Researcher: This site poses a mixed chemical problem: a largely helical surface sets greasy phenylalanines and methionines among charged and hydrogen-bonding groups, and a binder has to suit them all. The target is a bacterial polymerase beta nucleotidyltransferase domain-containing protein.

Target sequence: MIRYKALPEDIEERLSQAWEYLRSHRRVVFAYLFGGLARGKHGPMSDVDIAVWLTSSRNAANTKLDLLDNLREILGTDEIDLVILNARENVPLAAEILMACRVVVDKAPFERHKFESLAMRKYFDFQPRELNILEAKVMGHGG

Starting minibinder: NKEAEEYEKFLKEDIRKAKETRKRMEESGGASKKRLEQIKKFIKRLKKYLKEVREQLEEIKRKQ

The two are predicted to dock like this:
């Protein structure tokens, strides 16, 4: 059996330090913890799932690498999934994040609310297509 | 405060649009129970945000 590295035992203290780091970062406007840790469910193979909104999408790739380097050191793990929300639009991922997240940095509540509102509105615009796809797949299901 | 006023206006419009979407999902009869719960939770979140910004605007007016 292949074992993945477990999160450090002091992960809760490290998370607090990570949020302070993100809060102090001049490029970070707001951020979320999402995934298993946000839902209160984590095990030895849990990733740390973080989403950030930057002041702009300019130079987002380099900023992401810099954030990852620092977050790995602070959190004591390489098992980090970092999403830059305003670098590339991903409507299903944004909706997934928003359904089960914890706001960990919020420098601009109005801007964050505008993002959440637009992201969810776009997500629900896919609903007719999702229903059509599901109906096509289910039609093959016999009892 | 201009930003808060513009944000309140944005929220009111987005709540209206979200309610229209929910209504269409309910009328279609094809939306899953999970997706109906998702949009209802989303609308509730928007209403909470609207309440918060209105309280902030009232506080600003009292301090001026």
């Amino acid at each position: 059996m292949i074992r993945y590295k477990a999160l450090p035992e002091d992960i809760e203290e490290r998370l607090s330090q990570a949020w302070e780091y993100l809060r102090s970062h001049r490029r970070v406007v707001f951020a979320y913890l999402f995934g298993g840790l946000a839902r209160g469910k984590h095990g030895p193979m849990s990733d740390v799932d973080i989403a950030v909104w930057l002041t702009s999408s300019r130079n987002a790739a380099n900023t992401k690498l810099d954030l990852l380097d620092n977050l790995r050191e602070i959190l004591g793990t390489d098992e980090i999934d970092l999403v830059i929300l305003n670098a590339r639009e991903n409507v299903p991922l944004a909706a997934e994040i928003l359904m089960a997240c914890r706001v960990v940095v919020d420098k601009a509540p109005f801007e964050r609310h505008k993002f959440e509102s637009l992201a969810m509105r776009k997500y629900f615009d896919f609903q007719p297509r999702e229903l059509n796809i599901l109906e096509a797949k289910v039609m093959g299901h016999g009892g | 405060n201009k930003e808060a006023e513009e944000y309140e206006k944005f929220l009111k419009e987005d709540i209206r649009k979200a309610k229209e979407t929910r209504k269409r999902m309910e009328e279609s009869g094809g939306a899953s129970k999970k997706r109906l719960e998702q949009i209802k939770k989303f609308i509730k979140r928007l209403k909470k945000y609207l309440k918060e910004v209105r309280e902030q605007l009232e506080e600003i007016k009292r301090k001026q």

Modeller: All structures and binding outcomes here are computed predictions, not measurements. The binder has 64 residues, and every target residue we discuss is numbered above that. Its first helix lies against the target's Phe110, Lys114, Ser117 and Arg121, while its second reaches Met99, Glu116, Met120 and Phe124. Each variant is built on and compared with the incumbent, the best design so far.

Researcher: Can I order lysine in place of Glu3, phenylalanine in place of Asp14 and isoleucine in place of Thr21 without losing binding?

Modeller: No, predicted binding drops sharply. Originally Glu3 rests on Phe110, Thr21 grazes Phe124, and Asp14 hydrogen-bonds to Ser117 and forms a salt bridge with Arg121. The variant cannot be placed reliably. Losing Asp14's carboxylate is a plausible cause, though not an isolated one.

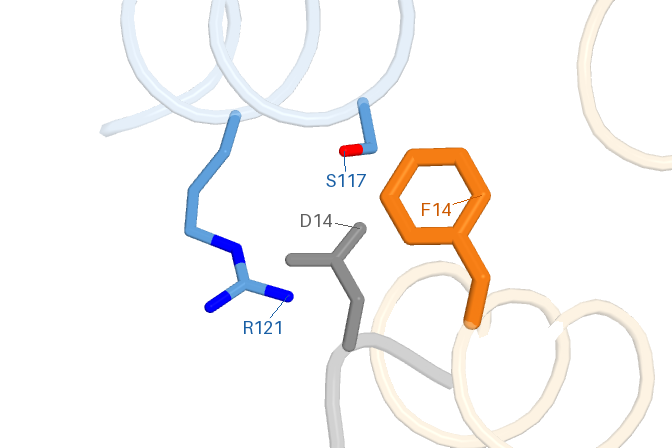
Phenylalanine in place of Asp14 near target Ser117 and Arg121, with the old side chain gray, the new orange and target residues blue. Dashes in these pictures mark polar contacts in a single prediction; the text follows the consensus of the predictions, so the two can differ.

Researcher: Say whether alanine in place of Glu6 raises binding.

Modeller: It doesn't; predicted binding is flat. Neither side chain touches the target consistently.

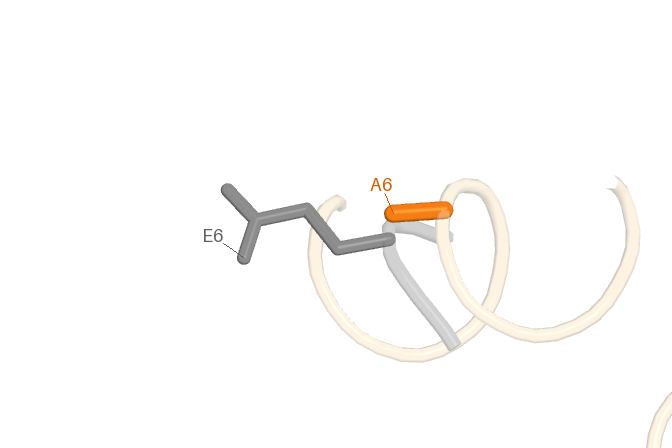
Alanine in place of Glu6, with no target residue close enough to draw.

Researcher: With lysine in place of Phe42, would the binder lose grip?

Modeller: Yes, its modelled grip loosens greatly. From the second helix, Phe42 covers Ser117, Met120 and Phe124; with lysine, no dependable arrangement emerges. A flexible, charged chain probably cannot replace a ring on this largely nonpolar patch.

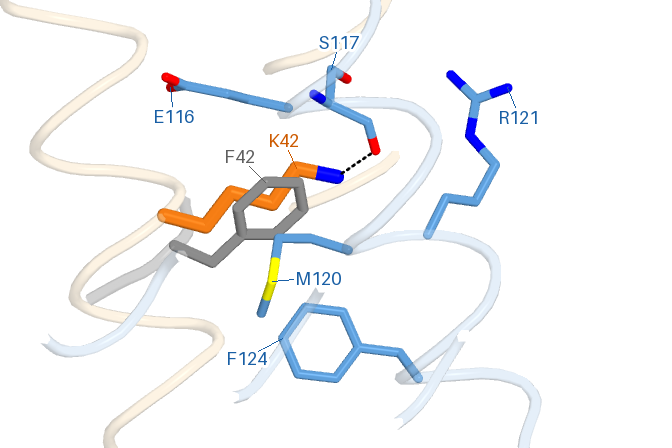
Lysine in place of Phe42, near target Ser117, Met120 and Phe124.

Researcher: Quick check on leucine in place of Arg35: gain, loss or wash?

Modeller: A predicted gain, and the new incumbent. Leucine keeps this second-helix position's contacts with Phe124 and Gln127 and adds Tyr123, suggesting that the aromatic pair prefers a hydrophobic neighbour. The binder also shifts, letting Asp14 press against Arg121 and Thr21 hydrogen-bond to it.

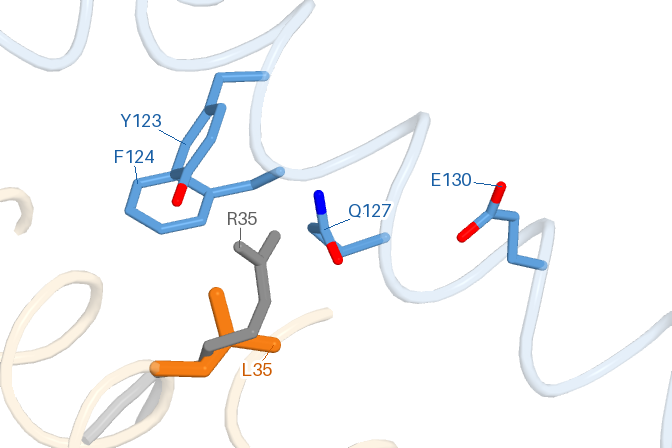
Leucine in place of Arg35, near target Tyr123, Phe124 and Gln127.

Researcher: Does isoleucine in place of Lys17 cost affinity?

Modeller: No, predicted affinity is preserved. Either residue lies against Arg121. The binder's Met25 picks up Phe124 while Thr21 loses its hydrogen bond, perhaps an even trade. Lys17 stays.

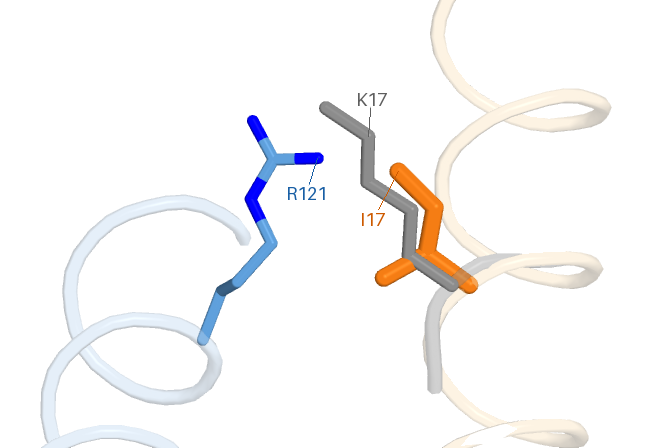
Isoleucine in place of Lys17, near target Arg121.

Researcher: Does valine in place of Gln38 tighten or loosen the complex?

Modeller: Neither; modelled binding is about the same. Valine keeps the contacts with Met99 and Phe124 but gives up a hydrogen bond to Tyr123, which therefore looks dispensable. Gln38 stays.

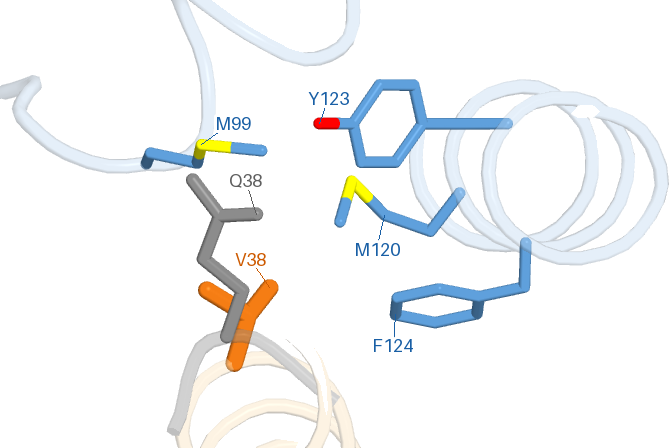
Valine in place of Gln38, near target Met99, Tyr123 and Phe124.

Researcher: Can I safely order leucine in place of Ala4, methionine in place of Phe10 and leucine in place of Gln38?

Modeller: No, binding is expected to drop. Position 4 loses Phe110, position 10 moves from Ser117 to Lys114, and position 38 keeps its packing without the Tyr123 bond. The binder's Lys17 also sits near the like-charged Arg121. Since valine is tolerated at 38, the first-helix edits look likelier causes, but none is tested alone.

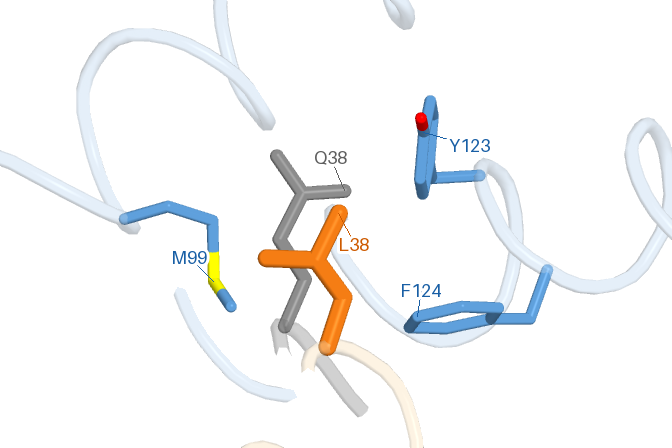
Leucine in place of Gln38, near target Met99, Tyr123 and Phe124.

Researcher: Say whether histidine in place of Tyr7 raises binding.

Modeller: It does, by a large predicted margin, and this becomes the incumbent. Both rings sit against Phe110 and His113 and hydrogen-bond to His113, so the local contacts don't explain the gain. The smaller ring may let the helices settle differently: Met25 now meets Phe124 and Lys41 bonds to Met99's backbone, although some contacts with Arg121 go.

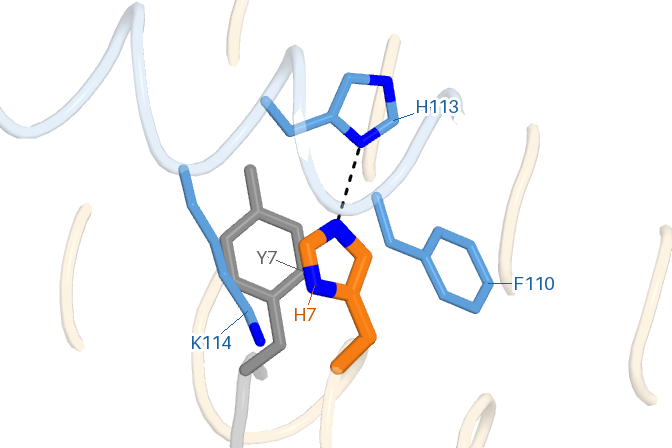
Histidine in place of Tyr7, near target Phe110, His113 and Lys114.

Researcher: Would alanine in place of Lys41 loosen the grip?

Modeller: No, the computed grip stays the same. Alanine loses that backbone bond to Met99, so the bond probably isn't what makes His7 helpful. The incumbent stands.

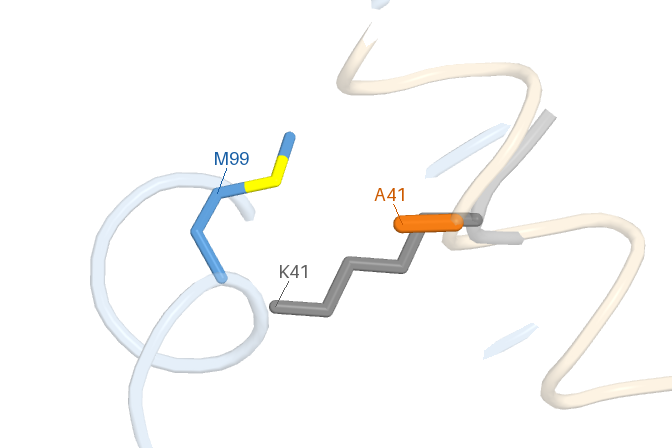
Alanine in place of Lys41, near target Met99.

Researcher: Glutamate in place of Asp14, histidine in place of Ala18 and alanine in place of Ile39: gain, loss or wash?

Modeller: A predicted gain, and all three carry forward. The longer Glu14 keeps the Ser117 hydrogen bond and Arg121 salt bridge while adding packing against Ser117. Where Ala18 makes no lasting contact, His18 hydrogen-bonds to Ser117's side chain and backbone and lies against Met120 and Arg121. Ala39 still touches Phe124. Elsewhere, the binder's Leu11 reaches His113 and Arg24 pairs with Asp125, while Gln38 leaves Tyr123. His18 changes most, but the credit belongs to the set.

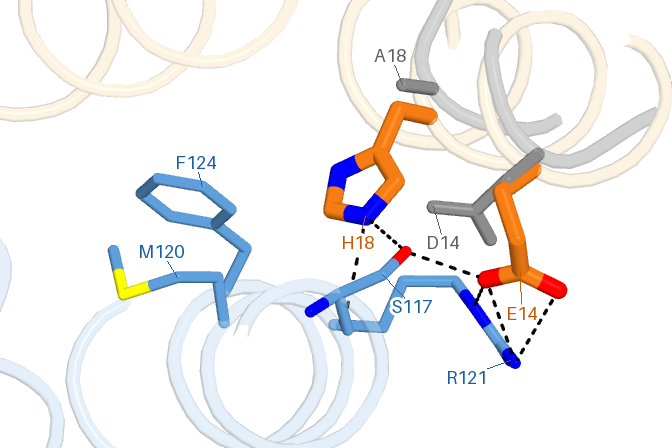
Glutamate in place of Asp14 and histidine in place of Ala18, near target Ser117, Met120 and Arg121.

Researcher: Is affinity lost with aspartate in place of Lys17, aspartate in place of Arg24 and valine in place of Gln38?

Modeller: No, predicted affinity holds. Asp17 removes a positive charge beside Arg121 but hardly reaches it, Asp24 loses the Asp125 salt bridge, and Val38 keeps Met99 and Phe124. These effects may be small or may cancel, and none of the edits is kept.

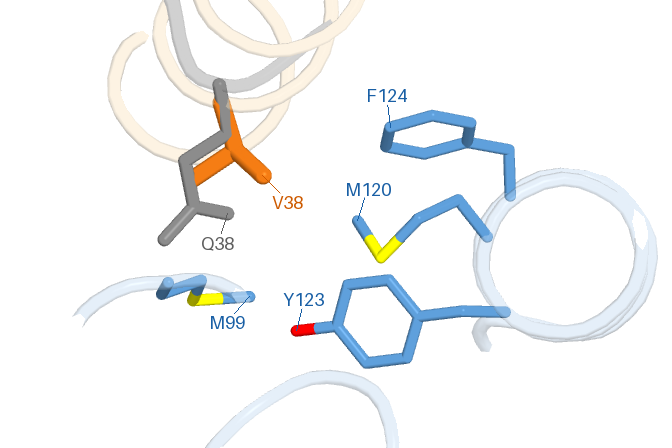
Valine in place of Gln38, near target Met99, Met120 and Phe124.

Researcher: Does asparagine in place of Gly30 tighten or loosen the complex?

Modeller: Neither, in the model. This loop position goes from no regular contact to merely brushing Pro128. Glycine stays.

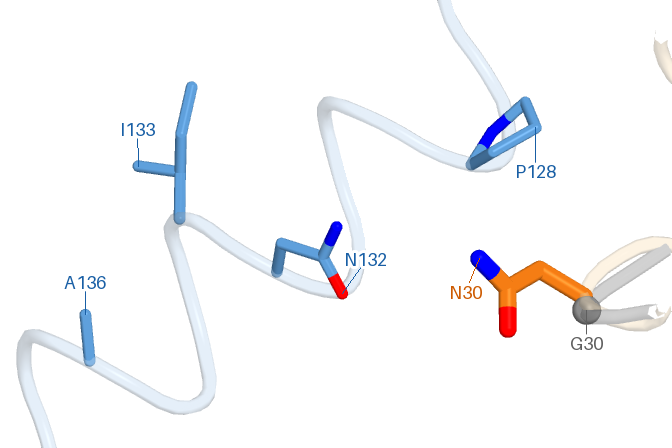
Asparagine in place of Gly30, near target Pro128 and Asn132.

Researcher: Can I order tryptophan in place of Glu3 without losing binding?

Modeller: Yes, binding is expected to hold steady. Near the binder's tip, both residues only skim Phe110, so the large ring apparently finds little to cover. Glu3 stays.

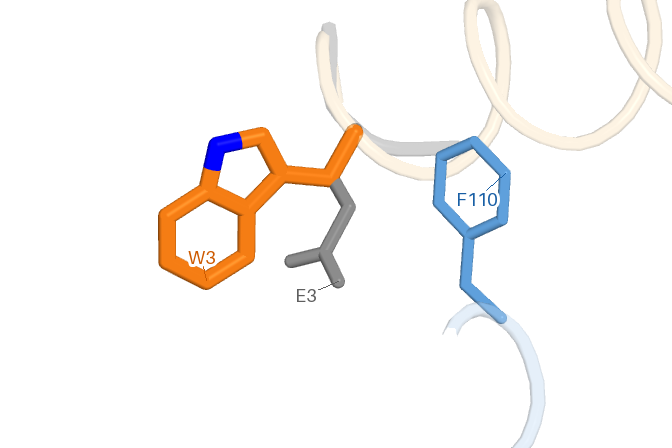
Tryptophan in place of Glu3, near target Phe110.

Researcher: Say whether aspartate in place of Arg24, alone, raises binding.

Modeller: It doesn't; predicted binding is flat. The Asp125 salt bridge disappears and His18 gains contact with Phe124. That bridge seems to add little, as is common for ion pairs exposed to water. Arg24 stays.

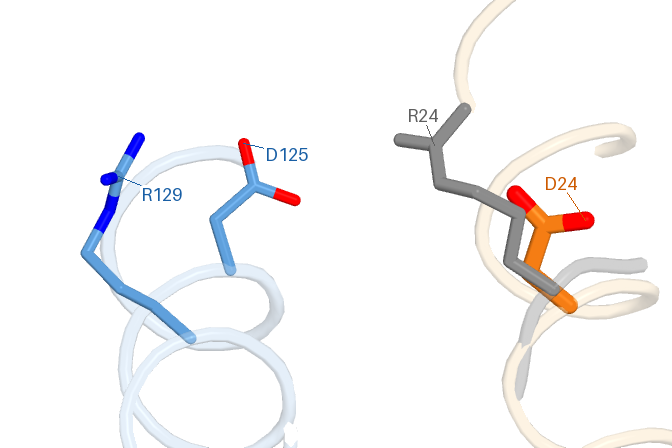
Aspartate in place of Arg24, near target Asp125 and Arg129.

Researcher: Would the binder lose grip with leucine in place of His7, phenylalanine in place of Met25 and tryptophan in place of Ala39?

Modeller: Yes, its predicted grip loosens greatly. Leu7 still touches Phe110 and His113 but loses Pro109 and the His113 hydrogen bond. Position 25 moves from Phe124 to Pro128, while Trp39 remains against Phe124. The missing bond or crowding around Phe124 could be responsible; this variant cannot separate them.

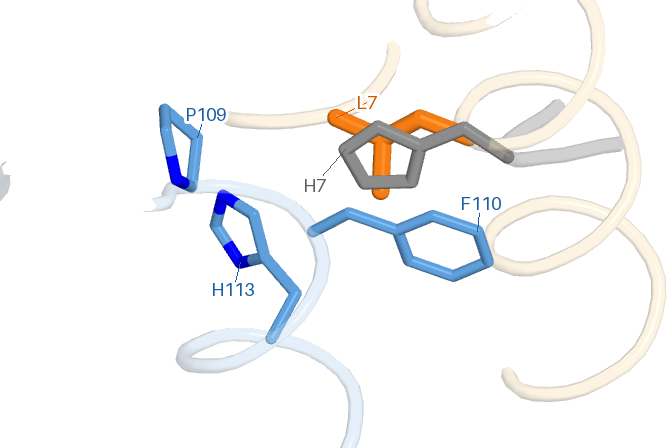
Leucine in place of His7, near target Pro109, Phe110 and His113.

Researcher: Isoleucine in place of Phe10, asparagine in place of Ser32 and glutamate in place of Leu46: gain, loss or wash?

Modeller: A predicted loss. Ile10 keeps Phe110 but lacks the ring's reach to His113 and Lys114. Loop position 32 has no stable contact either way. Glu46 hydrogen-bonds to Ser117, which leucine only grazes. Lost packing, or the cost of partly burying a charge, may outweigh that bond.

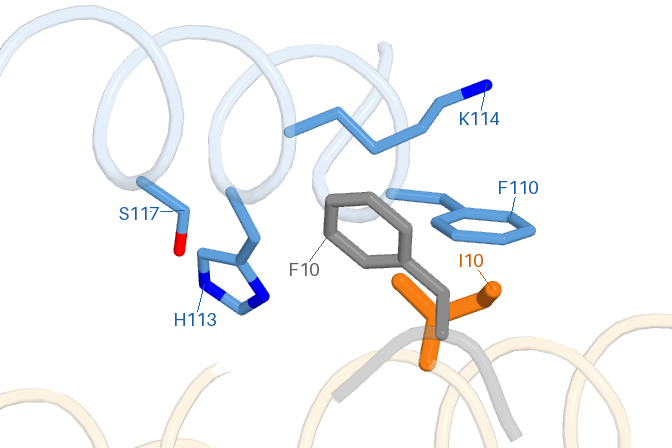
Isoleucine in place of Phe10, near target Phe110, His113 and Lys114.

Researcher: Which design comes out best overall?

Modeller: The one carrying His7, Glu14, His18, Leu35 and Ala39. It is predicted to bind far better than the start, with a confidently modelled interface.

Its sequence: NKEAEEHEKFLKEEIRKHKETRKRMEESGGASKKLLEQAKKFIKRLKKYLKEVREQLEEIKRKQ

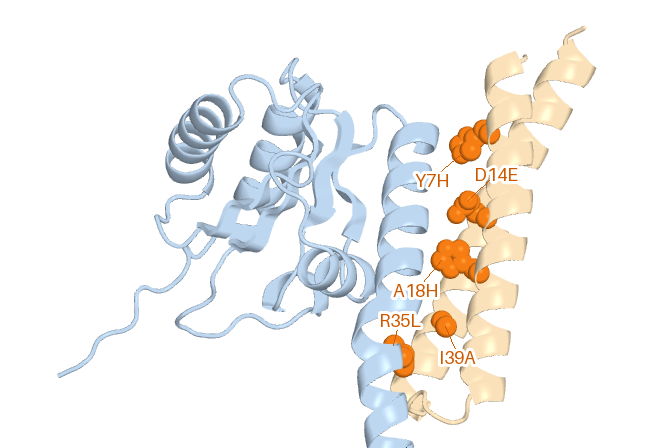
The whole final complex, with the target pale blue, the binder pale orange and side chains that differ from the start as orange spheres.

Researcher: What does this target want from a binder?

Modeller: The predictions favor hydrophobic cover for its aromatic patches, with polar partners between them. Single edits support histidine at 7 against Phe110 and His113, leucine at 35 against Tyr123 and Phe124, and phenylalanine at 42 over Met120. Grouped edits suggest an aromatic ring at 10, an acid at 14 and histidine at 18 for Ser117 and Arg121, and a small residue at 39. The binder's Arg45 and Tyr49 engage Glu116, though neither is varied.

The predictions are largely indifferent to the edits at 6, 17, 24, 30 and 41, to tryptophan at 3 and to valine at 38. They argue against lysine at 42 and, less certainly, against removing the acid at 14, the ring at 10 or the hydrogen bond at 7, or adding bulky rings around Phe124.